# A minibinder for a MarR family transcriptional regulator

Target sequence: MKKFKTGELLGKSSRLLSNKLTQGLTKHQIELTPEQWMVLEVLVNEPKSQKEICEITLKNKASINSLVSNLIKTGLVSKSVSESDKRNNVISITDLGIQIKKASNQVASETLDIALEGLSSKDIETLNGYLLKIKNNLIK

Starting binder sequence: DDDDEDESAVSAAEKALRRFLRSGNQNKPQFRSHRAFIRFIRSRILSSSGASSASKARLLSKLNDLQRQLDRAEKKAEKKAAS

The predicted pose of the binder on its target:
Amino acid sequence: MKKFKTGELLGKSSRLLSNKLTQGLTKHQIELTPEQWMVLEVLVNEPKSQKEICEITLKNKASINSLVSNLIKTGLVSKSVSESDKRNNVISITDLGIQIKKASNQVASETLDIALEGLSSKDIETLNGYLLKIKNNLIK
Amino acid sequence: DDDDEDESAVSAAEKALRRFLRSGNQNKPQFRSHRAFIRFIRSRILSSSGASSASKARLLSKLNDLQRQLDRAEKKAEKKAAS
């Protein structure tokens, strides 16, 4: 059945892409996991609370707590008190975190170039549209 | 241009290191993170085919200076923790 093949391809492609990214990061001696990379991506433009990070990444509180704690320990993010509400903590990417994120983006771009070889810009736009629809159906 | 990107990366490493060395929160994982980034930039510069020998030498010399600053600071922090 066509729908079962779609589910299989989505799962396999996602795992292969993640594995390839991990291999590239290791090759370039970037000490960052794909999950940590995702957290840095969420924070690259502005600080966010842990609740906001959970909502954007679709990960539970315990997982985000662990990722953030590790990123603080390695100096890639910092925790501070919100200026508007001192009872709230916000997570910010550090200068070093921004630079490691930029370096990781280069590896991610190379990984995606490999994965998307042979697809036109129009093919990629169409694929993105299908994936977005699937995502939105599952979030409801 | 590769030369501009490498120069920007070295400048960013220096800025990040300066801020870190002025901070009151220096630990072994943080020293390792800075060292790893310096190593990443060095590897990229050494593998670059588009940069002049003079440009590479200047940037590598700067990275060596940053590495020495990091090593001195780590030794200082280790002495403080041992006392």
């Amino acid at each position: 059945m066509k729908k079962f093949k779609t589910g299989e391809l989505l799962g396999k492609s996602s795992r292969l892409l993640s594995n390839k990214l991990t291999q590239g990061l290791t090759k370039h001696q970037i000490e960052l996991t794909p999950e940590q990379w995702m957290v840095l991506e969420v924070l690259v433009n502005e600080p966010k609370s842990q609740k906001e990070i959970c909502e954007i990444t679709l990960k539970n509180k315990a997982s985000i707590n662990s990722l953030v704690s590790n990123l603080i320990k390695t100096g890639l993010v910092s925790k501070s008190v919100s200026e508007s509400d001192k009872r709230n903590n916000v997570i910010s990417i550090t200068d070093l975190g921004i630079q490691i994120k930029k370096a990781s983006n280069q590896v991610a771009s190379e990984t995606l170039d490999i994965a998307l070889e042979g697809l036109s810009s129009k093919d990629i736009e169409t694929l993105n549209g299908y994936l977005l629809k699937i995502k939105n159906n599952l979030i409801k | 241009d590769d030369d501009d990107e490498d120069e920007s990366a070295v400048s960013a490493a220096e800025k990040a290191l300066r801020r870190f060395l002025r901070s009151g929160n220096q630990n072994k994982p943080q020293f390792r993170s800075h060292r790893a980034f310096i190593r990443f930039i060095r590897s990229r510069i050494l593998s670059s085919s588009g940069a002049s020998s003079a440009s590479k030498a200047r940037l590598l010399s700067k990275l060596n200076d940053l590495q020495r600053q990091l090593d001195r600071a780590e030794k200082k922090a280790e002495k403080k923790a041992a006392s």

The target is a DNA-binding transcriptional regulator of the MarR family, and the binder is a helical protein of 83 residues. All structures and binding outcomes here come from computation, not measurement.

The site takes in the target's H28 and the loop after it (Q29, I30, E31), a helix end at K73 and T74, and a helical face bearing D95, L96, Q99 and A103. The binder's first helix lies against that face, with A12 on Q99, A16 on L96 and R19 in a salt bridge with D95. Its second helix spans the site, from P29 near the target's K73 to F40 near the target's H28. Each variant is made from the running best, initially the starting design, and compared with it.

## The Q29 loop and the L96 face

Incorporating R to T at position 39, in the binder's second helix, is predicted to leave affinity about the same. R39 hydrogen-bonds to the target's Q29 and packs against it, whereas the shorter threonine finds no lasting partner. The contact appears to be worth little, perhaps because water serves both polar groups about as well. The running best keeps R39.

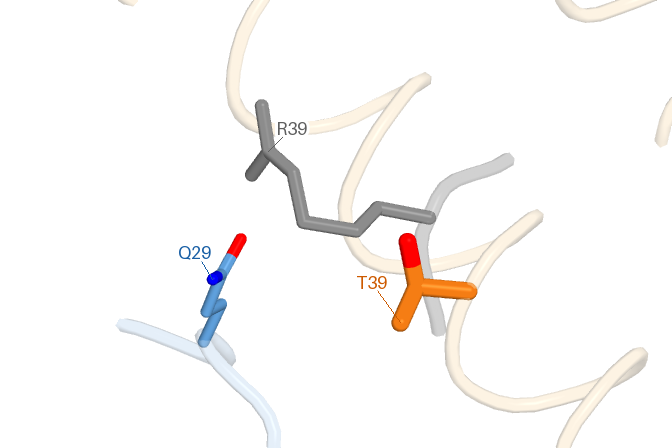
R to T at binder position 39 beside the target's Q29, with the old side chain in gray, the new one in orange and target residues in blue. Only one of the repeated predictions is pictured each time, with dashes for its possible hydrogen bonds; a bond that most other predictions lack is treated as absent in the text.

Scoring A to F at position 16, in the first helix, suggests poorer predicted binding. A16 rests against the target's L96, but with phenylalanine the complex has no reliable modelled arrangement. A rigid ring may be hard to fit here, though there are no new contacts to confirm this. The replacement is dropped.

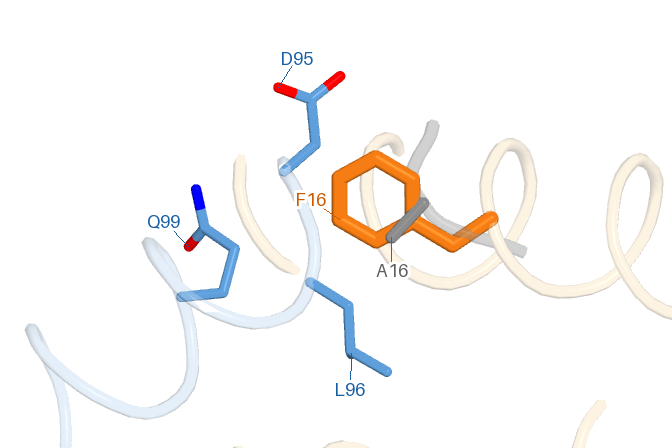
A to F at binder position 16, with the target's D95, L96 and Q99.

Once F to R at position 37 is considered, binding is expected to decrease relative to the running best. F37, in the second helix, packs against the target's L96 and Q99, and the arginine variant cannot be placed on the target with confidence. Putting a charge against a leucine is a plausible cause, since it trades hydrophobic packing for a group that prefers water. F37 stays.

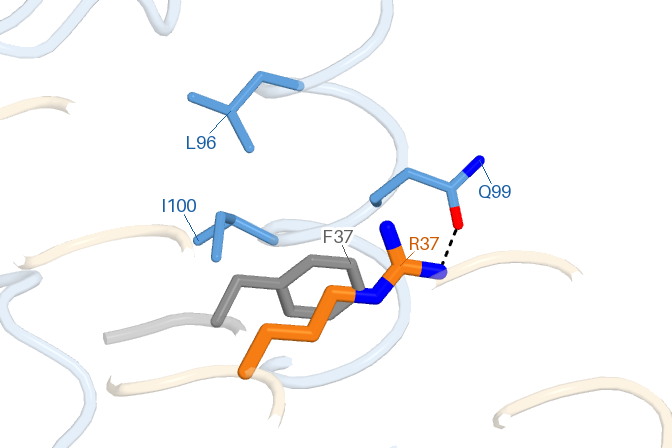
F to R at binder position 37, with the target's L96, Q99 and I100.

Under K to N at position 15, in the first helix, the predicted interaction is essentially unaffected. K15 only grazes the target's D95, and asparagine makes no regular contact. Although lysine and aspartate carry opposite charges, this pair seems too loosely associated to matter. K15 is retained.

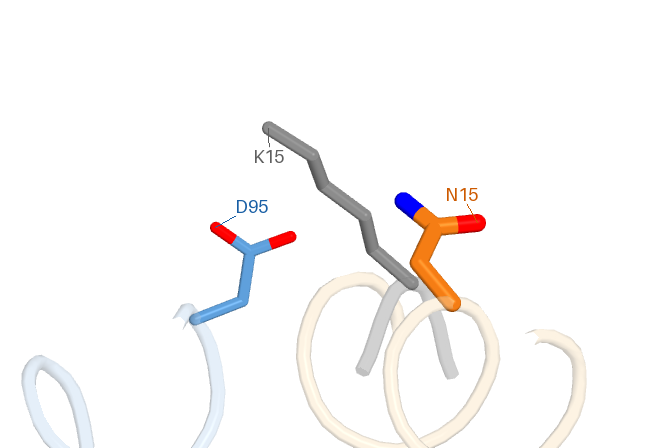
K to N at binder position 15, with the target's D95.

With A to L at position 12, N to E at position 27 and R to M at position 32 together, predicted affinity falls. In the running best, A12 in the first helix sits on the target's Q99, N27 in a loop brushes K73, and R32 in the second helix packs and forms a salt bridge with E31. The variant yields no dependable binding geometry. Added bulk at 12, a new charge at 27 or the lost charge at 32 could each contribute, and their effects cannot be separated. None is carried forward.

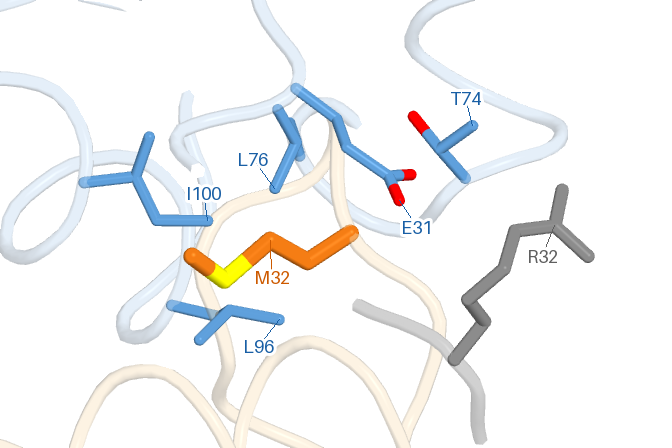
R to M at binder position 32, with the variant laid onto the earlier design's pose and the target's E31, T74, L76, L96 and I100 drawn.

## Around H28 and the adjoining loop

For the variant with S to Y at position 43, in the second helix, the predicted strength of binding grows. Serine has no persistent contact, while tyrosine reaches the target's H28 and packs against it. The binder's F40 also picks up a contact with the target's Q106. An aromatic ring offers a broad surface to a histidine, so the gain probably comes from extending the interface at this edge. This variant becomes the running best.

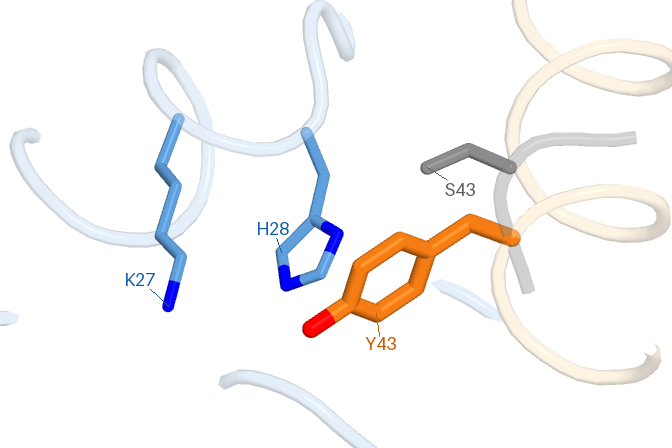
S to Y at binder position 43, with the target's K27 and H28.

Incorporating F to M at position 40, in the same helix, is expected to reduce affinity. F40 packs against the target's H28, A103 and Q106. Methionine keeps A103 and reaches I30 but gives up H28 and Q106, and the binder's Q30 loses its packing on the target's G75. The flexible chain may take up room without supplying the ring's contacts. The running best is unchanged.

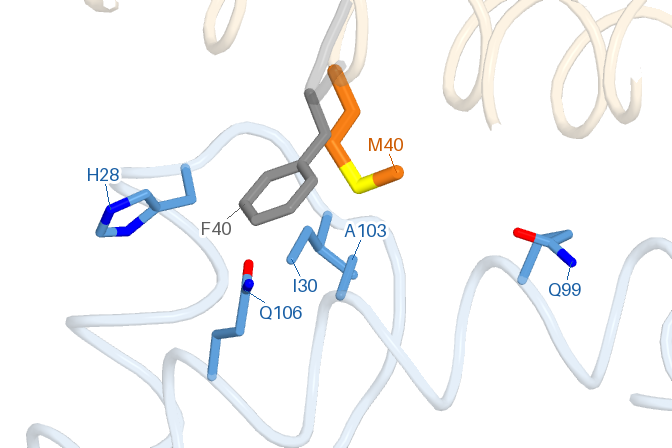
F to M at binder position 40, with the target's H28, I30, Q99, A103 and Q106.

Scoring A to L at position 16, P to G at position 29 and F to S at position 40 together suggests much better predicted binding. In the first helix, A16 only skims the target's L96 in the running best, while leucine packs against D95, L96 and Q99. Early in the second helix, P29 packs on the target's K73 and T74, which glycine hardly reaches. At position 40, the ring's contacts with H28, A103 and Q106 give way to serine against the target's Q29.

Elsewhere, the binder's R32 and A36 gain packing on the target's E31 and F37 gains I100, while the binder's Q30 loses packing on G75. One reading is that leucine fills space on the L96 face while the smaller residues let the second helix settle differently. No single replacement can be given the credit, and all three enter the running best.

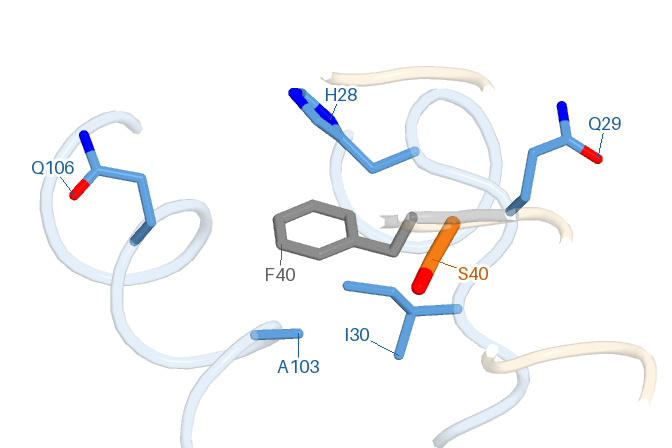
F to S at binder position 40, with the target's H28, Q29, I30, A103 and Q106.

Once A to S at position 36, in the second helix, is considered, binding is expected to increase relative to the running best. Alanine simply packs against the target's E31. Serine keeps that contact and adds hydrogen bonds to the backbone of the target's Q29 and E31, while the binder's S40 shifts its packing from Q29 to I30. Loops often leave backbone groups free for hydrogen bonding, and a hydroxyl probably satisfies them here with little added bulk. S36 is carried forward.

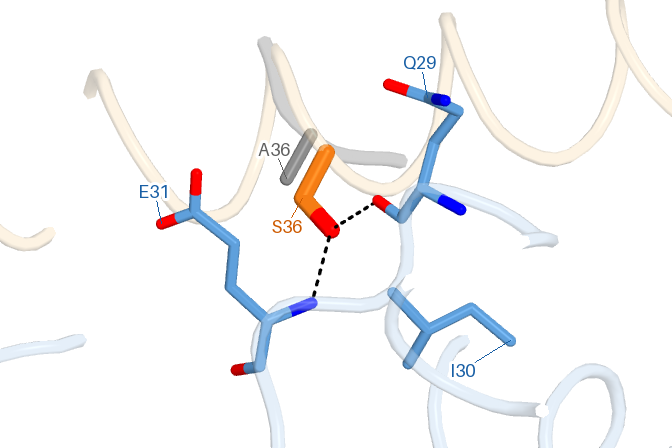
A to S at binder position 36, with the target's Q29, I30 and E31.

## The L96 face and the rim of the site

Under F to L at position 37, the modelled interaction is largely unaffected. F37 packs against the target's L96, Q99 and I100, and leucine holds Q99 and I100 while losing L96. Taken with the earlier arginine variant, this suggests that hydrophobic character matters more here than the ring itself. The running best keeps F37.

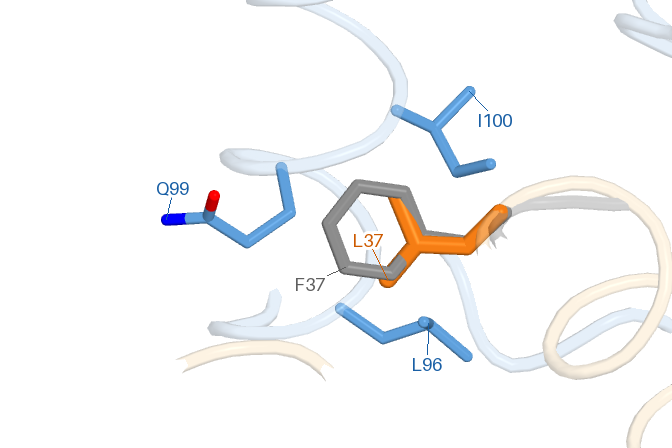
F to L at binder position 37, with the target's L96, Q99 and I100.

With Q to K at position 30, G to T at position 50 and A to I at position 81, predicted affinity stays about where it was. The binder's Q30, in the second helix, lightly touches the target's K73, T74 and G75, and lysine packs on G75. Position 50 in a loop and position 81 in the third helix have no sustained target contact before or after. The set is not adopted.

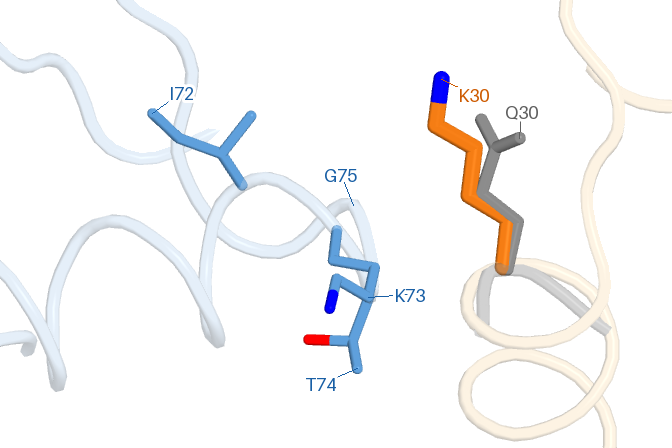
Q to K at binder position 30, with the target's I72, K73, T74 and G75.

For the variant with R to K at position 19, in the first helix, the predicted strength of binding persists. Both side chains form a salt bridge with the target's D95, so either positive group appears adequate. R19 remains.

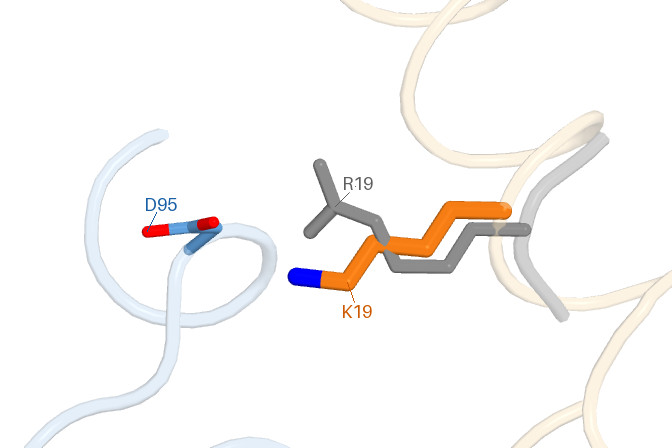
R to K at binder position 19, with the target's D95.

Incorporating Y to F at position 43 is not expected to alter affinity appreciably. Tyrosine now packs against the target's K27 as well as H28, and phenylalanine does the same. This points to the ring as the useful part, with the hydroxyl adding little. Y43 is kept.

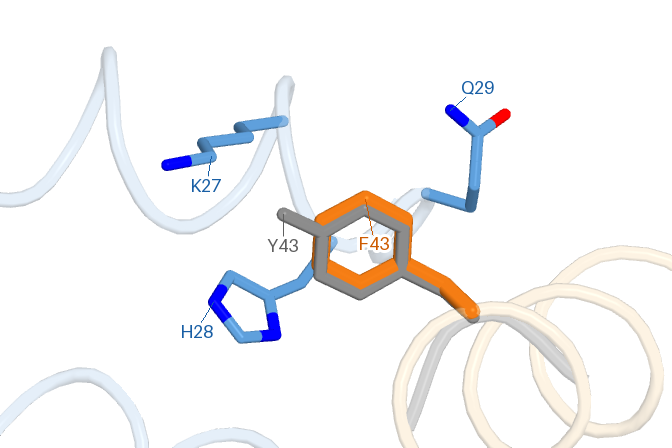
Y to F at binder position 43, with the target's K27, H28 and Q29.

Scoring D to L at position 3, G to R at position 24 and K to R at position 80 suggests roughly unchanged predicted binding. These lie in the first helix, a loop and the third helix, respectively. Neither the old nor the new residues keep up any contact with the target, which fits the lack of effect. The running best stands.

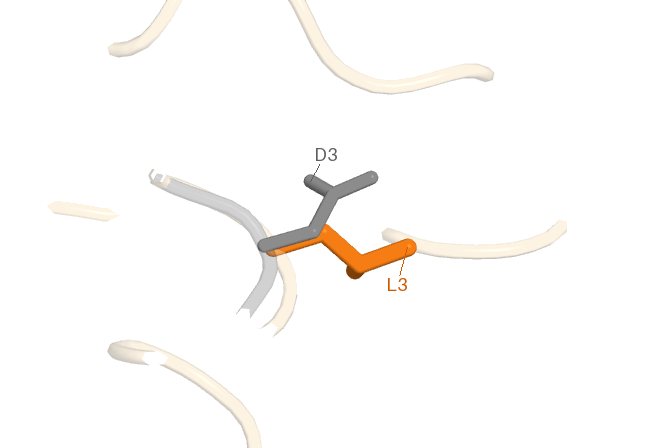
D to L at binder position 3, with no target residue close enough to be drawn.

## Contacts from L96 to G75 and the E31 loop

Once L to F at position 16 is considered, binding is expected to decrease sharply relative to the running best. Both side chains pack against the target's D95, L96 and Q99, so the contacts alone do not explain the loss. Phenylalanine also fared poorly here in the starting design, which suggests that its larger, flat ring fits less well than alanine or leucine. L16 stays.

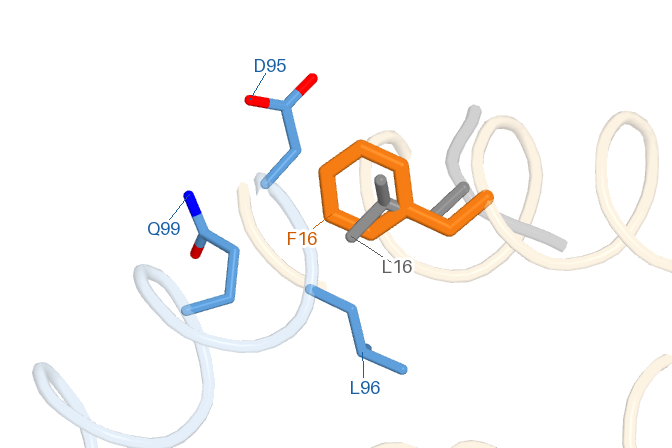
L to F at binder position 16, with the target's D95, L96 and Q99.

Under Q to K at position 30, this time alone, the predicted interaction is about the same. Lysine again exchanges glutamine's glancing contacts with the target's K73, T74 and G75 for packing on G75. That contact seems to add little, in agreement with the earlier combined variant. The binder keeps Q30.

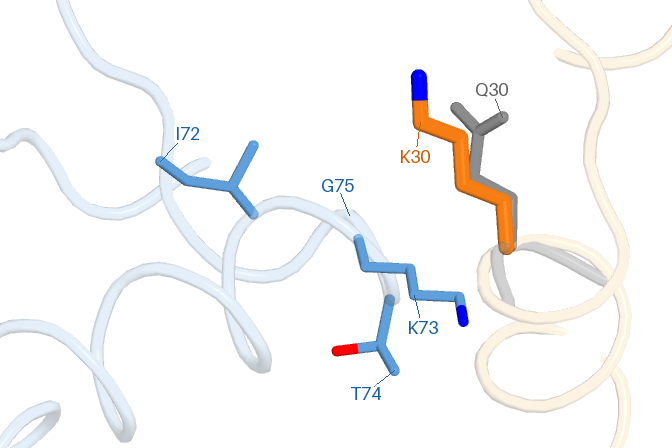
Q to K at binder position 30, with the target's I72, K73, T74 and G75.

With R to L at position 32, computed affinity holds roughly level. Leucine still packs against the target's E31 but cannot form arginine's salt bridge. The charge therefore looks dispensable in this design. That also cautions against blaming the earlier combined loss on methionine at 32, although the surrounding sequence differed then. R32 is retained.

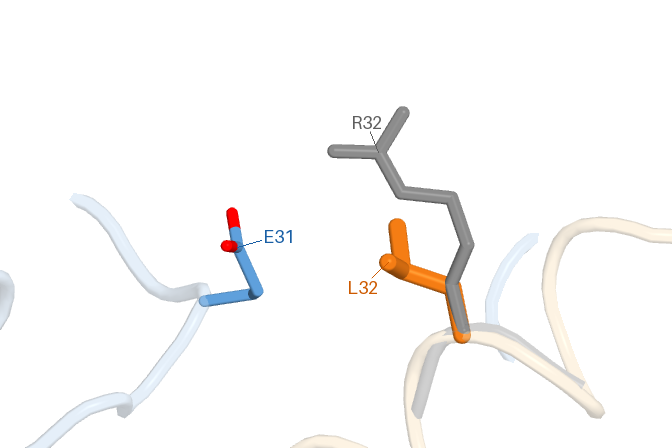
R to L at binder position 32, with the target's E31.

For the variant with S to G at position 40, the predicted strength of binding shrinks greatly. Serine packs against the target's I30, whereas glycine makes only faint contact with H28 and Q29. The binder's S36 also loses its packing on the target's E31. Removing the side chain may loosen the fit along this loop, and glycine's flexibility may weaken the helix. The replacement is dropped.

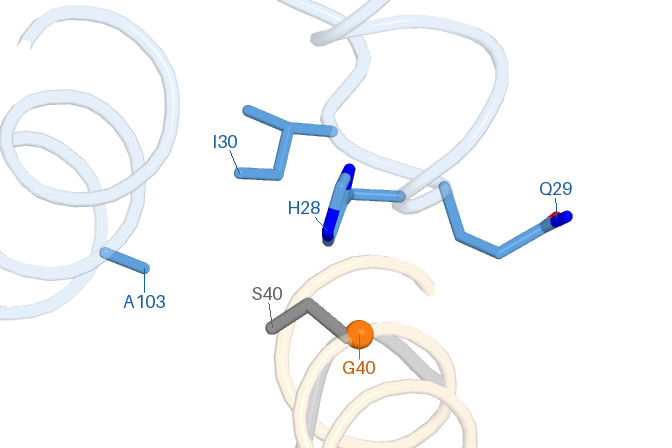
S to G at binder position 40, with the target's H28, Q29, I30 and A103.

## The whole interface

The best design overall carries A to L at position 16, P to G at position 29, A to S at position 36, F to S at position 40 and S to Y at position 43. It is predicted to bind far better than the starting design, and its interface is modelled with confidence.

Best binder sequence: DDDDEDESAVSAAEKLLRRFLRSGNQNKGQFRSHRSFIRSIRYRILSSSGASSASKARLLSKLNDLQRQLDRAEKKAEKKAAS

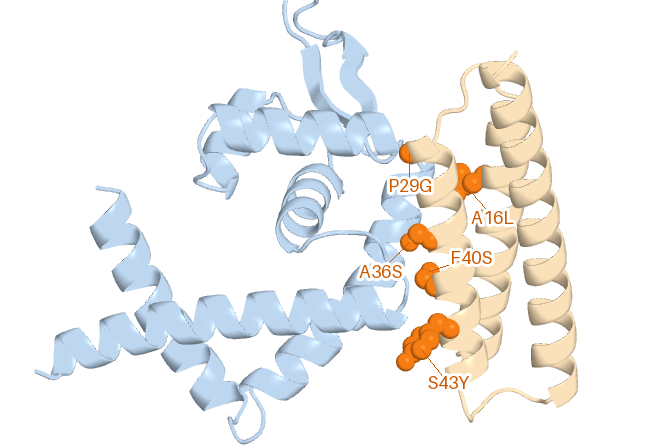
The whole final complex, with the target in pale blue, the binder in pale orange and side chains that differ from the start as orange spheres.

## What the target asks of a binder

On the target's L96 face, the predictions favor leucine at binder position 16 and a hydrophobic residue, phenylalanine or leucine, at 37. Arginine or lysine at 19 pairs with the target's D95. Along the target's Q29 to E31 loop, they favor serine at 36 for backbone hydrogen bonds and serine at 40 against I30. At 43, an aromatic ring covers the target's K27 and H28. The advantage of L16 and S40 over the starting residues is seen only jointly, together with G29.

The best design also has A12 on the target's Q99, H34 on L96, S33 hydrogen-bonded to the backbone of T74, and R44 hydrogen-bonded to Q106, though none of these is tested alone. Binder positions 15, 30, 32 and 39 tolerate the single replacements tried, and changes away from the interface bring no predicted gain.

The predictions argue against phenylalanine at 16, arginine at 37, methionine or glycine at 40, and the combination of L12, E27 and M32.